Designing a nanobody against proteasome subunit alpha type-7-1B

The target is proteasome subunit alpha type-7-1B from winged insects (Pterygota), or possibly one domain of it. The binder is a 126-residue nanobody.

Target sequence: MSRFDESVNIYSDGHLLQVEYAQEAVRKGSTVGLRTKECVVLGVEKRAIDSLQIERTSRKIKKIDQHMAMTFAGLTADARVLVSRAQVEAQSHRLNFDRPASVEYITRYLARLKQTYTQSVARRPFGVSCLIGGFDEDGRPRLFQTDPSGIYYEWSANTTGRLGQTVNEYLEKNTAAISRTPDAASAMKHVVRALFTATSLDPASIELAVLRYWQPIEMVKPETLEYLLGVIKQEAVEEALTKAP

Starting nanobody: DVQLVESGGGLVQAGGSLRVSCAASGRTSSIYAMGWFRQAPGKEREFVAAINVKYGRPYYADSVKGRFTISRDSAKNTVYLQMNSLKPEDTAVYYCAAGVSRARLLGSEEDTYDYWGQGTQVTVSS

Numbering runs sequentially along each chain, not by an antibody scheme. The site consists mostly of target loops: Gln66 and His67, Asp98 to Pro100, Glu137 and Asp138, and Tyr213 to Pro216, with Arg94 in a helix and Gly139 in a strand. Every structure and every change in binding here is computed, not measured. Each step is compared with the baseline, the best design so far.

If Y55F+S108G were made, would binding to the target suffer?

Result: No, binding is predicted to improve, and this becomes the baseline. In CDR2, Phe55 lies against the target's Glu137 and Asp138 as tyrosine does, suggesting that the hydroxyl is dispensable. In CDR3, Ser108 grazes the target's Trp214 and Pro216, while glycine grazes only Trp214. The binder's Tyr59 gains contact with Trp214. Neither substitution can be credited alone.

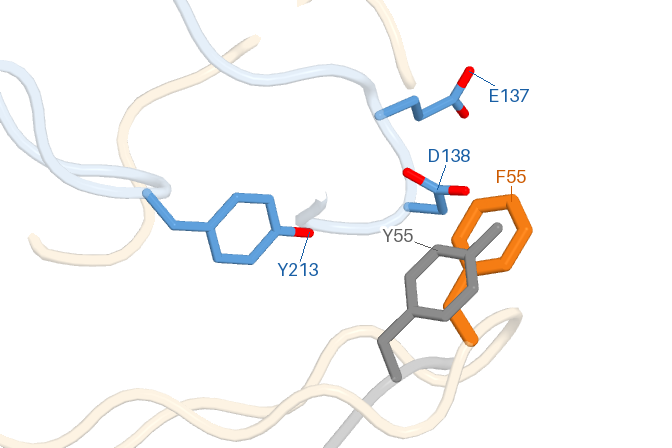
Y55F near the target's Glu137, Asp138 and Tyr213, with the old side chain gray, the new one orange and target residues blue. Throughout, dashed lines are the polar contacts of just the one model drawn; the text counts only contacts that most of the models share.

What does A33K+R57K+L105I do to the interaction?

Result: It tightens the predicted interaction, and all three substitutions are carried forward. Lys33 in CDR1 keeps alanine's contact with the target's Trp214. Lys57 in CDR2 still rests on the target's Gly139 and Tyr213 but lacks arginine's hydrogen bond to the Gly139 backbone. Ile105 in CDR3 keeps leucine's contacts with the target's Gln66, His67 and Pro100 and adds a backbone hydrogen bond to Trp214, which the binder's Tyr32 now also touches. A closer fit around that tryptophan may explain the gain.

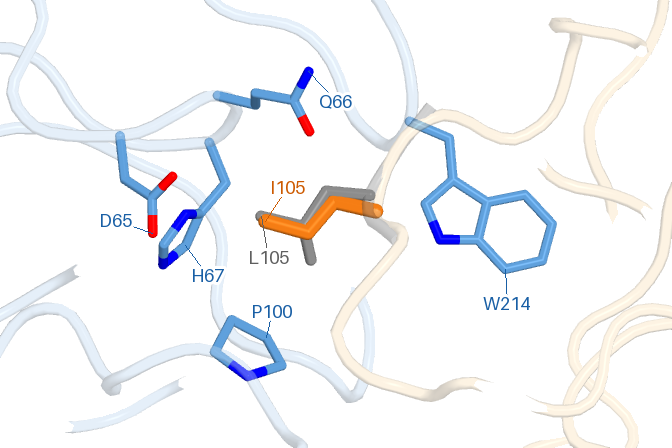
L105I near the target's Gln66, His67, Pro100 and Trp214.

Is F55Y+R102Y bad news for binding?

Result: Yes, predicted binding suffers, and the baseline stays. Tyr55 touches the same residues as phenylalanine. In CDR3, Tyr102 hydrogen-bonds to the target's Arg94, Arg99 and Glu137 and removes a like-charge pairing with Arg99, but gives up arginine's salt bridge to Glu137. The binder's Tyr32 also loses contact with Glu137 and Trp214. These losses may outweigh the new bonds, though the restored hydroxyl at 55 could contribute.

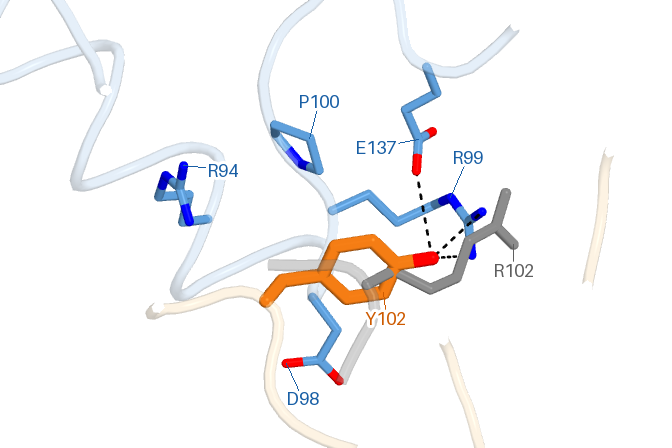
R102Y among the target's Arg94, Asp98, Arg99, Pro100 and Glu137.

Would binding suffer with A103N?

Result: No, it is expected to improve, giving a new baseline. Ala103 in CDR3 simply rests against the target's Asp98. Asparagine also reaches the target's Arg94 and Arg99, hydrogen-bonding to Arg94 and to the backbones of both. Its amide can donate and accept hydrogen bonds, which likely suits this polar patch. The gain comes even though the binder's Ser101 loses its bond to Asp98, and its Ile105 and Leu106 lose contact with the target's Gln66.

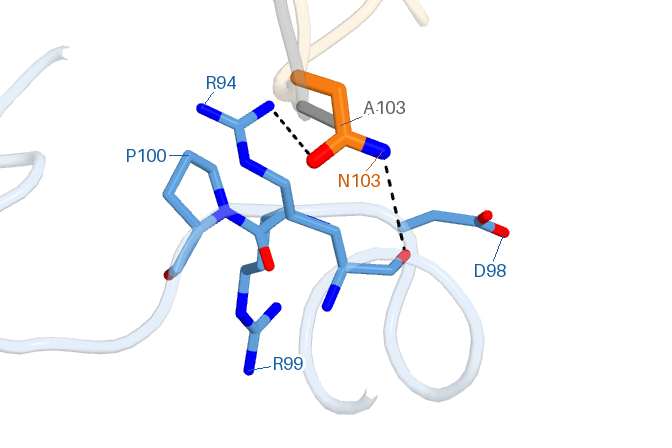
A103N beside the target's Arg94, Asp98, Arg99 and Pro100.

What does Y59R+D111E do to the interaction?

Result: It greatly loosens the modelled interaction and is dropped. Arg59 in CDR2 touches the target's Trp214 and Gln215, as tyrosine does, while the binder's position 111 makes no lasting contact with either acidic side chain. The binder's Tyr32 loses its packing against Glu137 and Trp214 and its hydrogen bond to Trp214.

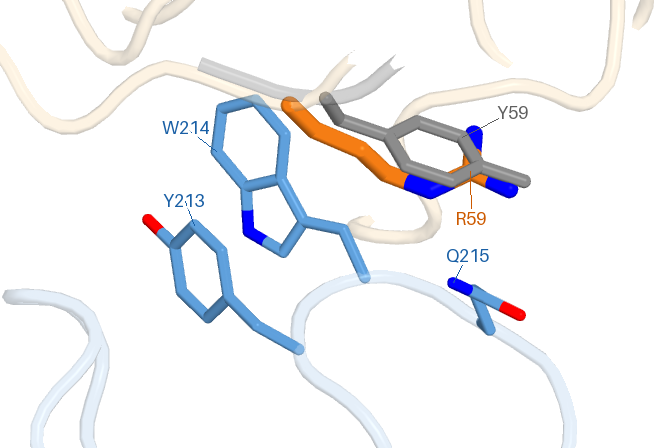
Y59R near the target's Tyr213, Trp214 and Gln215.

Is Y59R alone bad news for binding?

Result: Yes, predicted binding falls sharply, so this substitution is enough to cause a large loss. Arginine again touches the target's Trp214 and Gln215, and the binder's Tyr32 again loses its hydrogen bond to Trp214. A flexible, charged chain probably supports the tryptophan less well than a flat ring does. Tyr59 stays.

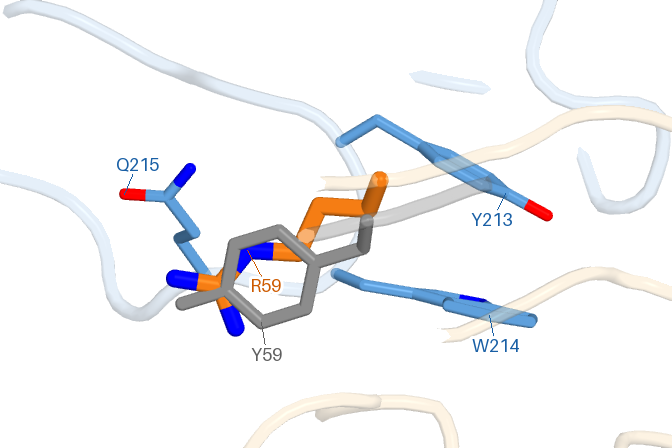
Y59R, made alone, beside the target's Tyr213, Trp214 and Gln215.

If G107A were made, would binding suffer?

Result: No, it is predicted to hold about steady, and the baseline keeps glycine. Ala107 in CDR3 preserves the backbone-to-backbone hydrogen bond with the target's Trp214 and adds packing against it. The binder's Ile105 loses its own bond to Trp214 but, along with Leu106, regains contact with Gln66. A methyl group seems to fit without net benefit.

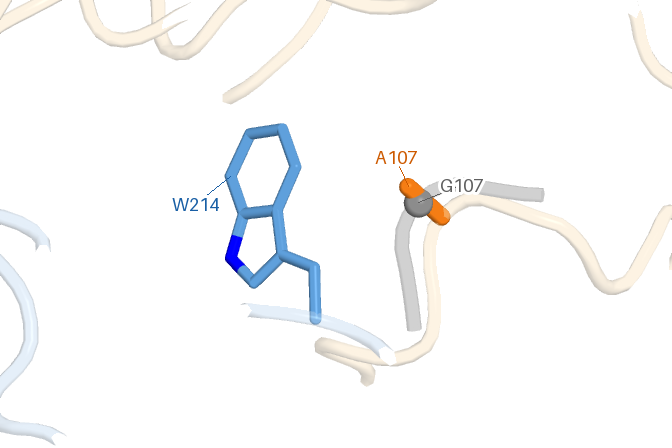
G107A next to the target's Trp214.

What does Y59R+N103L+D111E do to the interaction?

Result: It severely loosens the predicted interaction and is discarded. No reliable bound arrangement emerges, so the new contacts are unknown. Leucine cannot make the side-chain hydrogen bonds that Asn103 offers the target's Arg94 and Arg99, but Y59R is already damaging alone, so leucine's share is unclear.

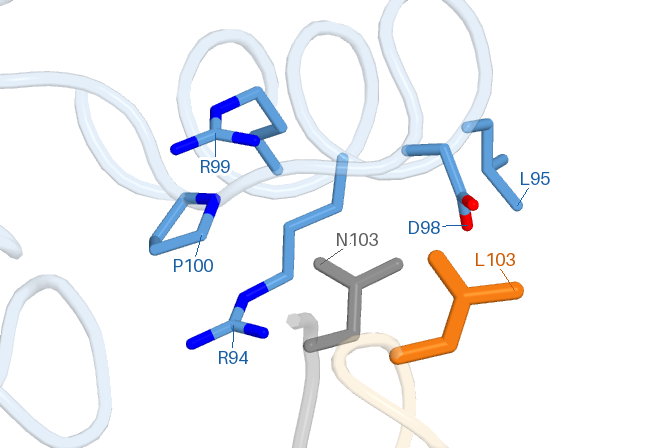
N103L near the target's Arg94, Asp98, Arg99 and Pro100.

Is R102K+L106R+G107L bad news for binding?

Result: Yes, expected binding drops steeply, with no dependable placement on the target, and the baseline stands. Lysine keeps the charge that Arg102 pairs with the target's Glu137. However, Arg106 brings charge to where leucine rests on the target's Gln215 and Pro216, and Leu107 adds bulk beside Trp214. Any of these CDR3 changes could contribute.

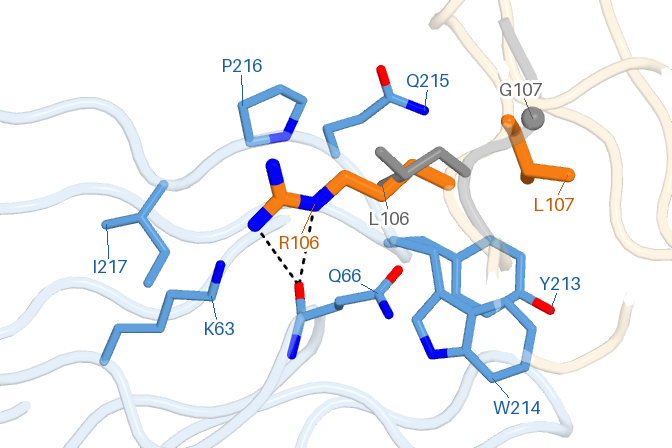
L106R and G107L near the target's Gln66, Trp214, Gln215 and Pro216.

Would binding suffer with N52Y+L106F+G107M?

Result: Yes, heavily in the prediction, so none is kept. In the baseline, Asn52 in CDR2 hydrogen-bonds to the target's Tyr213 and the backbone of Glu137, and touches Trp214. All three substitutions enlarge residues along the target's Tyr213 to Pro216 loop. Crowding is plausible, but there is no trustworthy complex to confirm it.

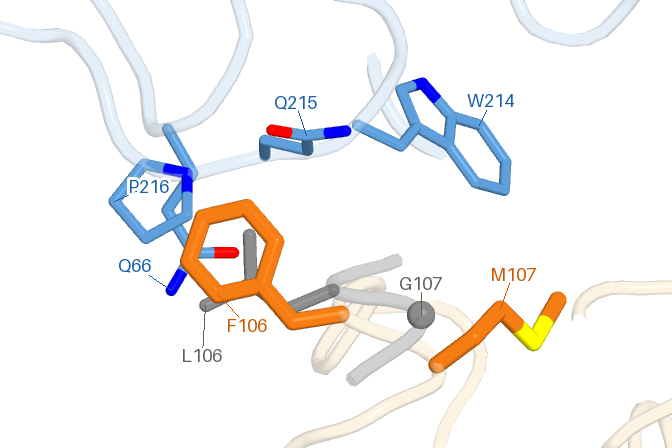
L106F and G107M near the target's Gln66, Trp214, Gln215 and Pro216.

What does G107P do to the interaction?

Result: It loosens the computed interaction a great deal and is rejected. Pro107 touches the target's Trp214, but the backbone hydrogen bond between them disappears. Proline has no backbone NH and restricts the loop's shape, which may explain why alanine is tolerated and proline is not. The binder's Tyr32 also loses its bond to Trp214, and its Asn52 loses the bond to Glu137.

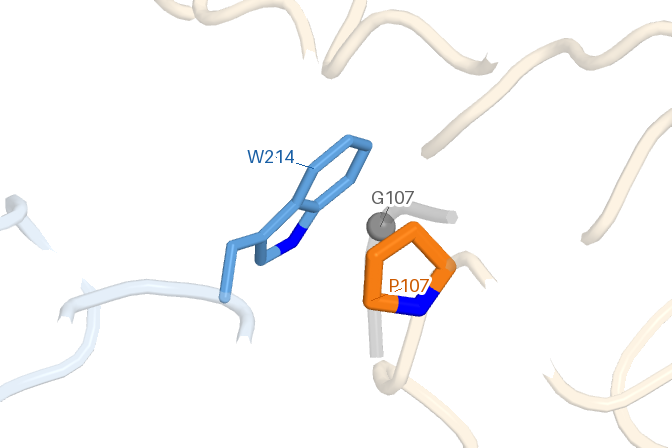
G107P next to the target's Trp214.

Is Y59R+L106Y bad news for binding?

Result: Yes, predicted binding suffers badly, no convincing complex forms, and the baseline is unchanged. Tyrosine is larger and more polar than the leucine that lies against the target's Gln215 and Pro216. Since Y59R causes a large loss by itself, this step says little about position 106.

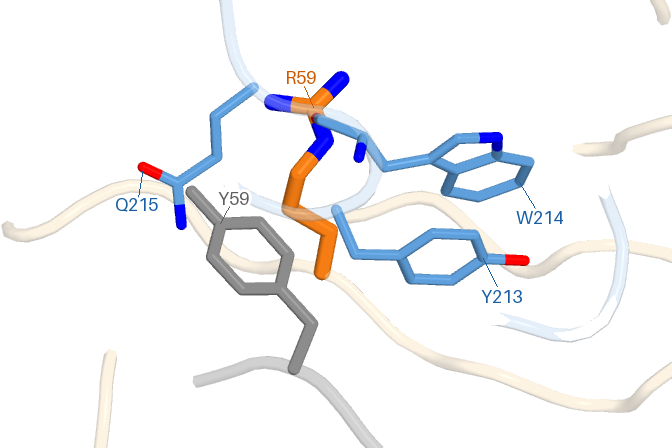
Y59R beside the target's Tyr213, Trp214 and Gln215.

If I51P+G107Y+G108F were made, would binding suffer?

Result: Yes, a large loss is predicted, with no settled binding position, and the variant is set aside. The binder's Ile51 and Gly108 only brush the target's Trp214, while Gly107 bonds to its backbone. Aromatic rings in place of both glycines could crowd that contact, and proline could distort the start of CDR2.

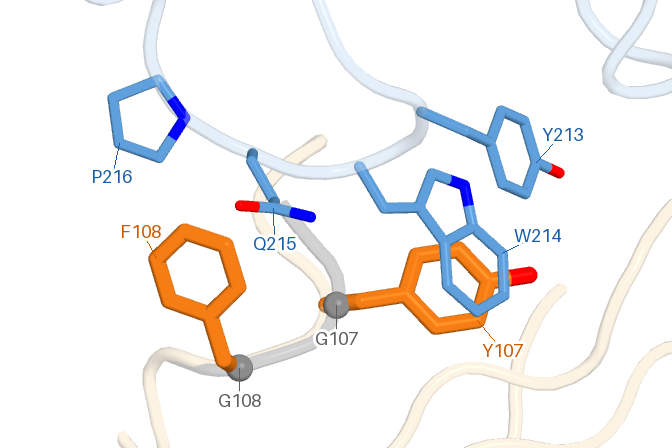
G107Y and G108F near the target's Tyr213 to Pro216, with the variant laid onto the earlier design's pose.

What does K33F+R102I+I105Q do to the interaction?

Result: It markedly loosens the predicted interaction, leaving the pose uncertain, and is not carried forward. Isoleucine cannot form Arg102's salt bridge to the target's Glu137. Gln105 puts a polar group where isoleucine meets the target's His67 and Pro100, and Phe33 brings a rigid ring beside Trp214. Their effects cannot be separated.

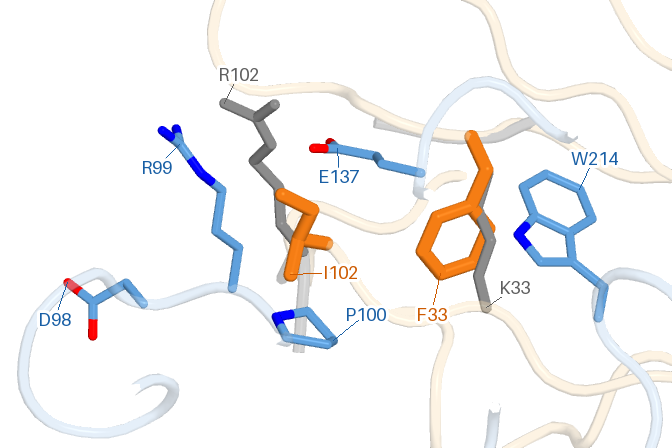
R102I and K33F near the target's Arg99, Glu137 and Trp214, with the variant laid onto the earlier design's pose.

Is P58A bad news for binding?

Result: No, the prediction is roughly neutral, and the baseline keeps proline. Neither residue makes a consistent target contact from this CDR2 position, and the loop apparently manages without proline's rigidity.

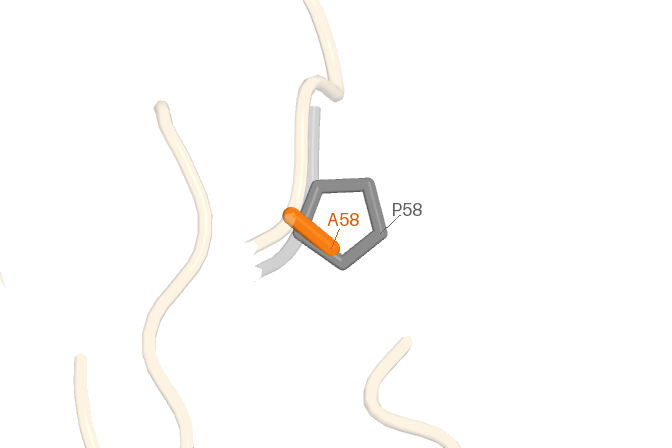
P58A, with no target residue close enough to be drawn.

If N52G were made, would binding suffer?

Result: Yes, predicted binding falls greatly, no reliable pose is found, and Asn52 stays. Glycine has no side chain to reach the target's Glu137, Tyr213 and Trp214, and it makes the loop more flexible. This lone substitution suggests that the asparagine anchors CDR2.

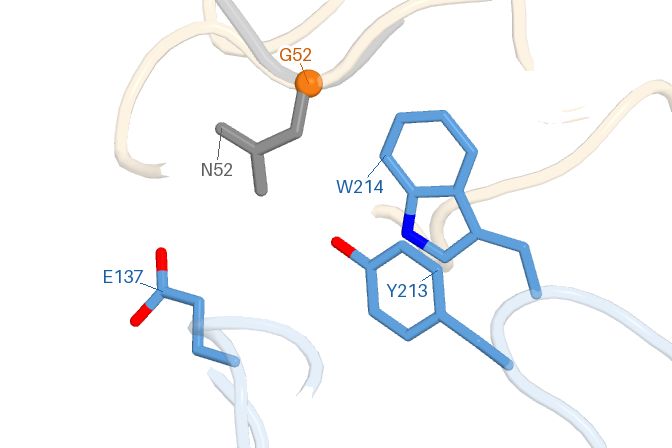
N52G near the target's Glu137, Tyr213 and Trp214, with the variant laid onto the earlier design's pose.

The best design overall carries A33K+Y55F+R57K+A103N+L105I+S108G. It is predicted to bind far better than the starting nanobody, and its interface is modelled with confidence.

Final nanobody: DVQLVESGGGLVQAGGSLRVSCAASGRTSSIYKMGWFRQAPGKEREFVAAINVKFGKPYYADSVKGRFTISRDSAKNTVYLQMNSLKPEDTAVYYCAAGVSRNRILGGEEDTYDYWGQGTQVTVSS

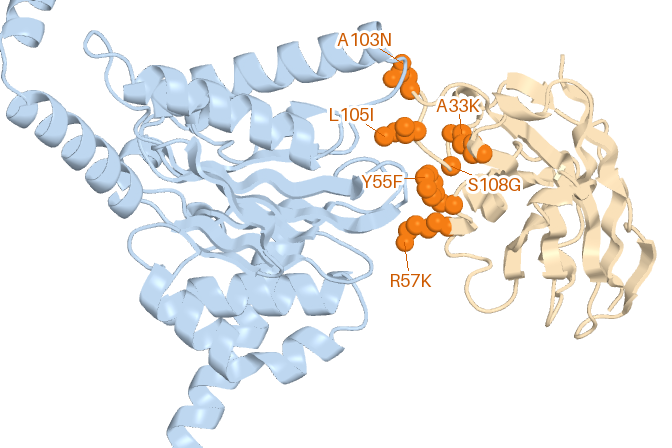
The whole final complex, with the target pale blue, the binder pale orange and side chains that differ from the start as orange spheres.

What does this target want from a binder? The predictions favor surrounding the target's Trp214, here with the binder's Tyr32, Lys33, Ala50, Asn52 and Tyr59, plus backbone hydrogen bonds from Ile105 and Gly107. Single substitutions give the clearest support: tyrosine over arginine at 59, asparagine over glycine at 52, glycine or alanine over proline at 107, and asparagine over alanine at 103, facing the target's Arg94 to Arg99 patch.

Less certainly, since the evidence comes from combined substitutions, the predictions favor Arg102 pairing with the target's Glu137, aliphatic side chains at binder positions 105 and 106, and Phe55 and Lys57 along the target's Glu137 to Gly139. They argue against breaking the backbone bond at 107 and, tentatively, against adding bulk at 106 to 108.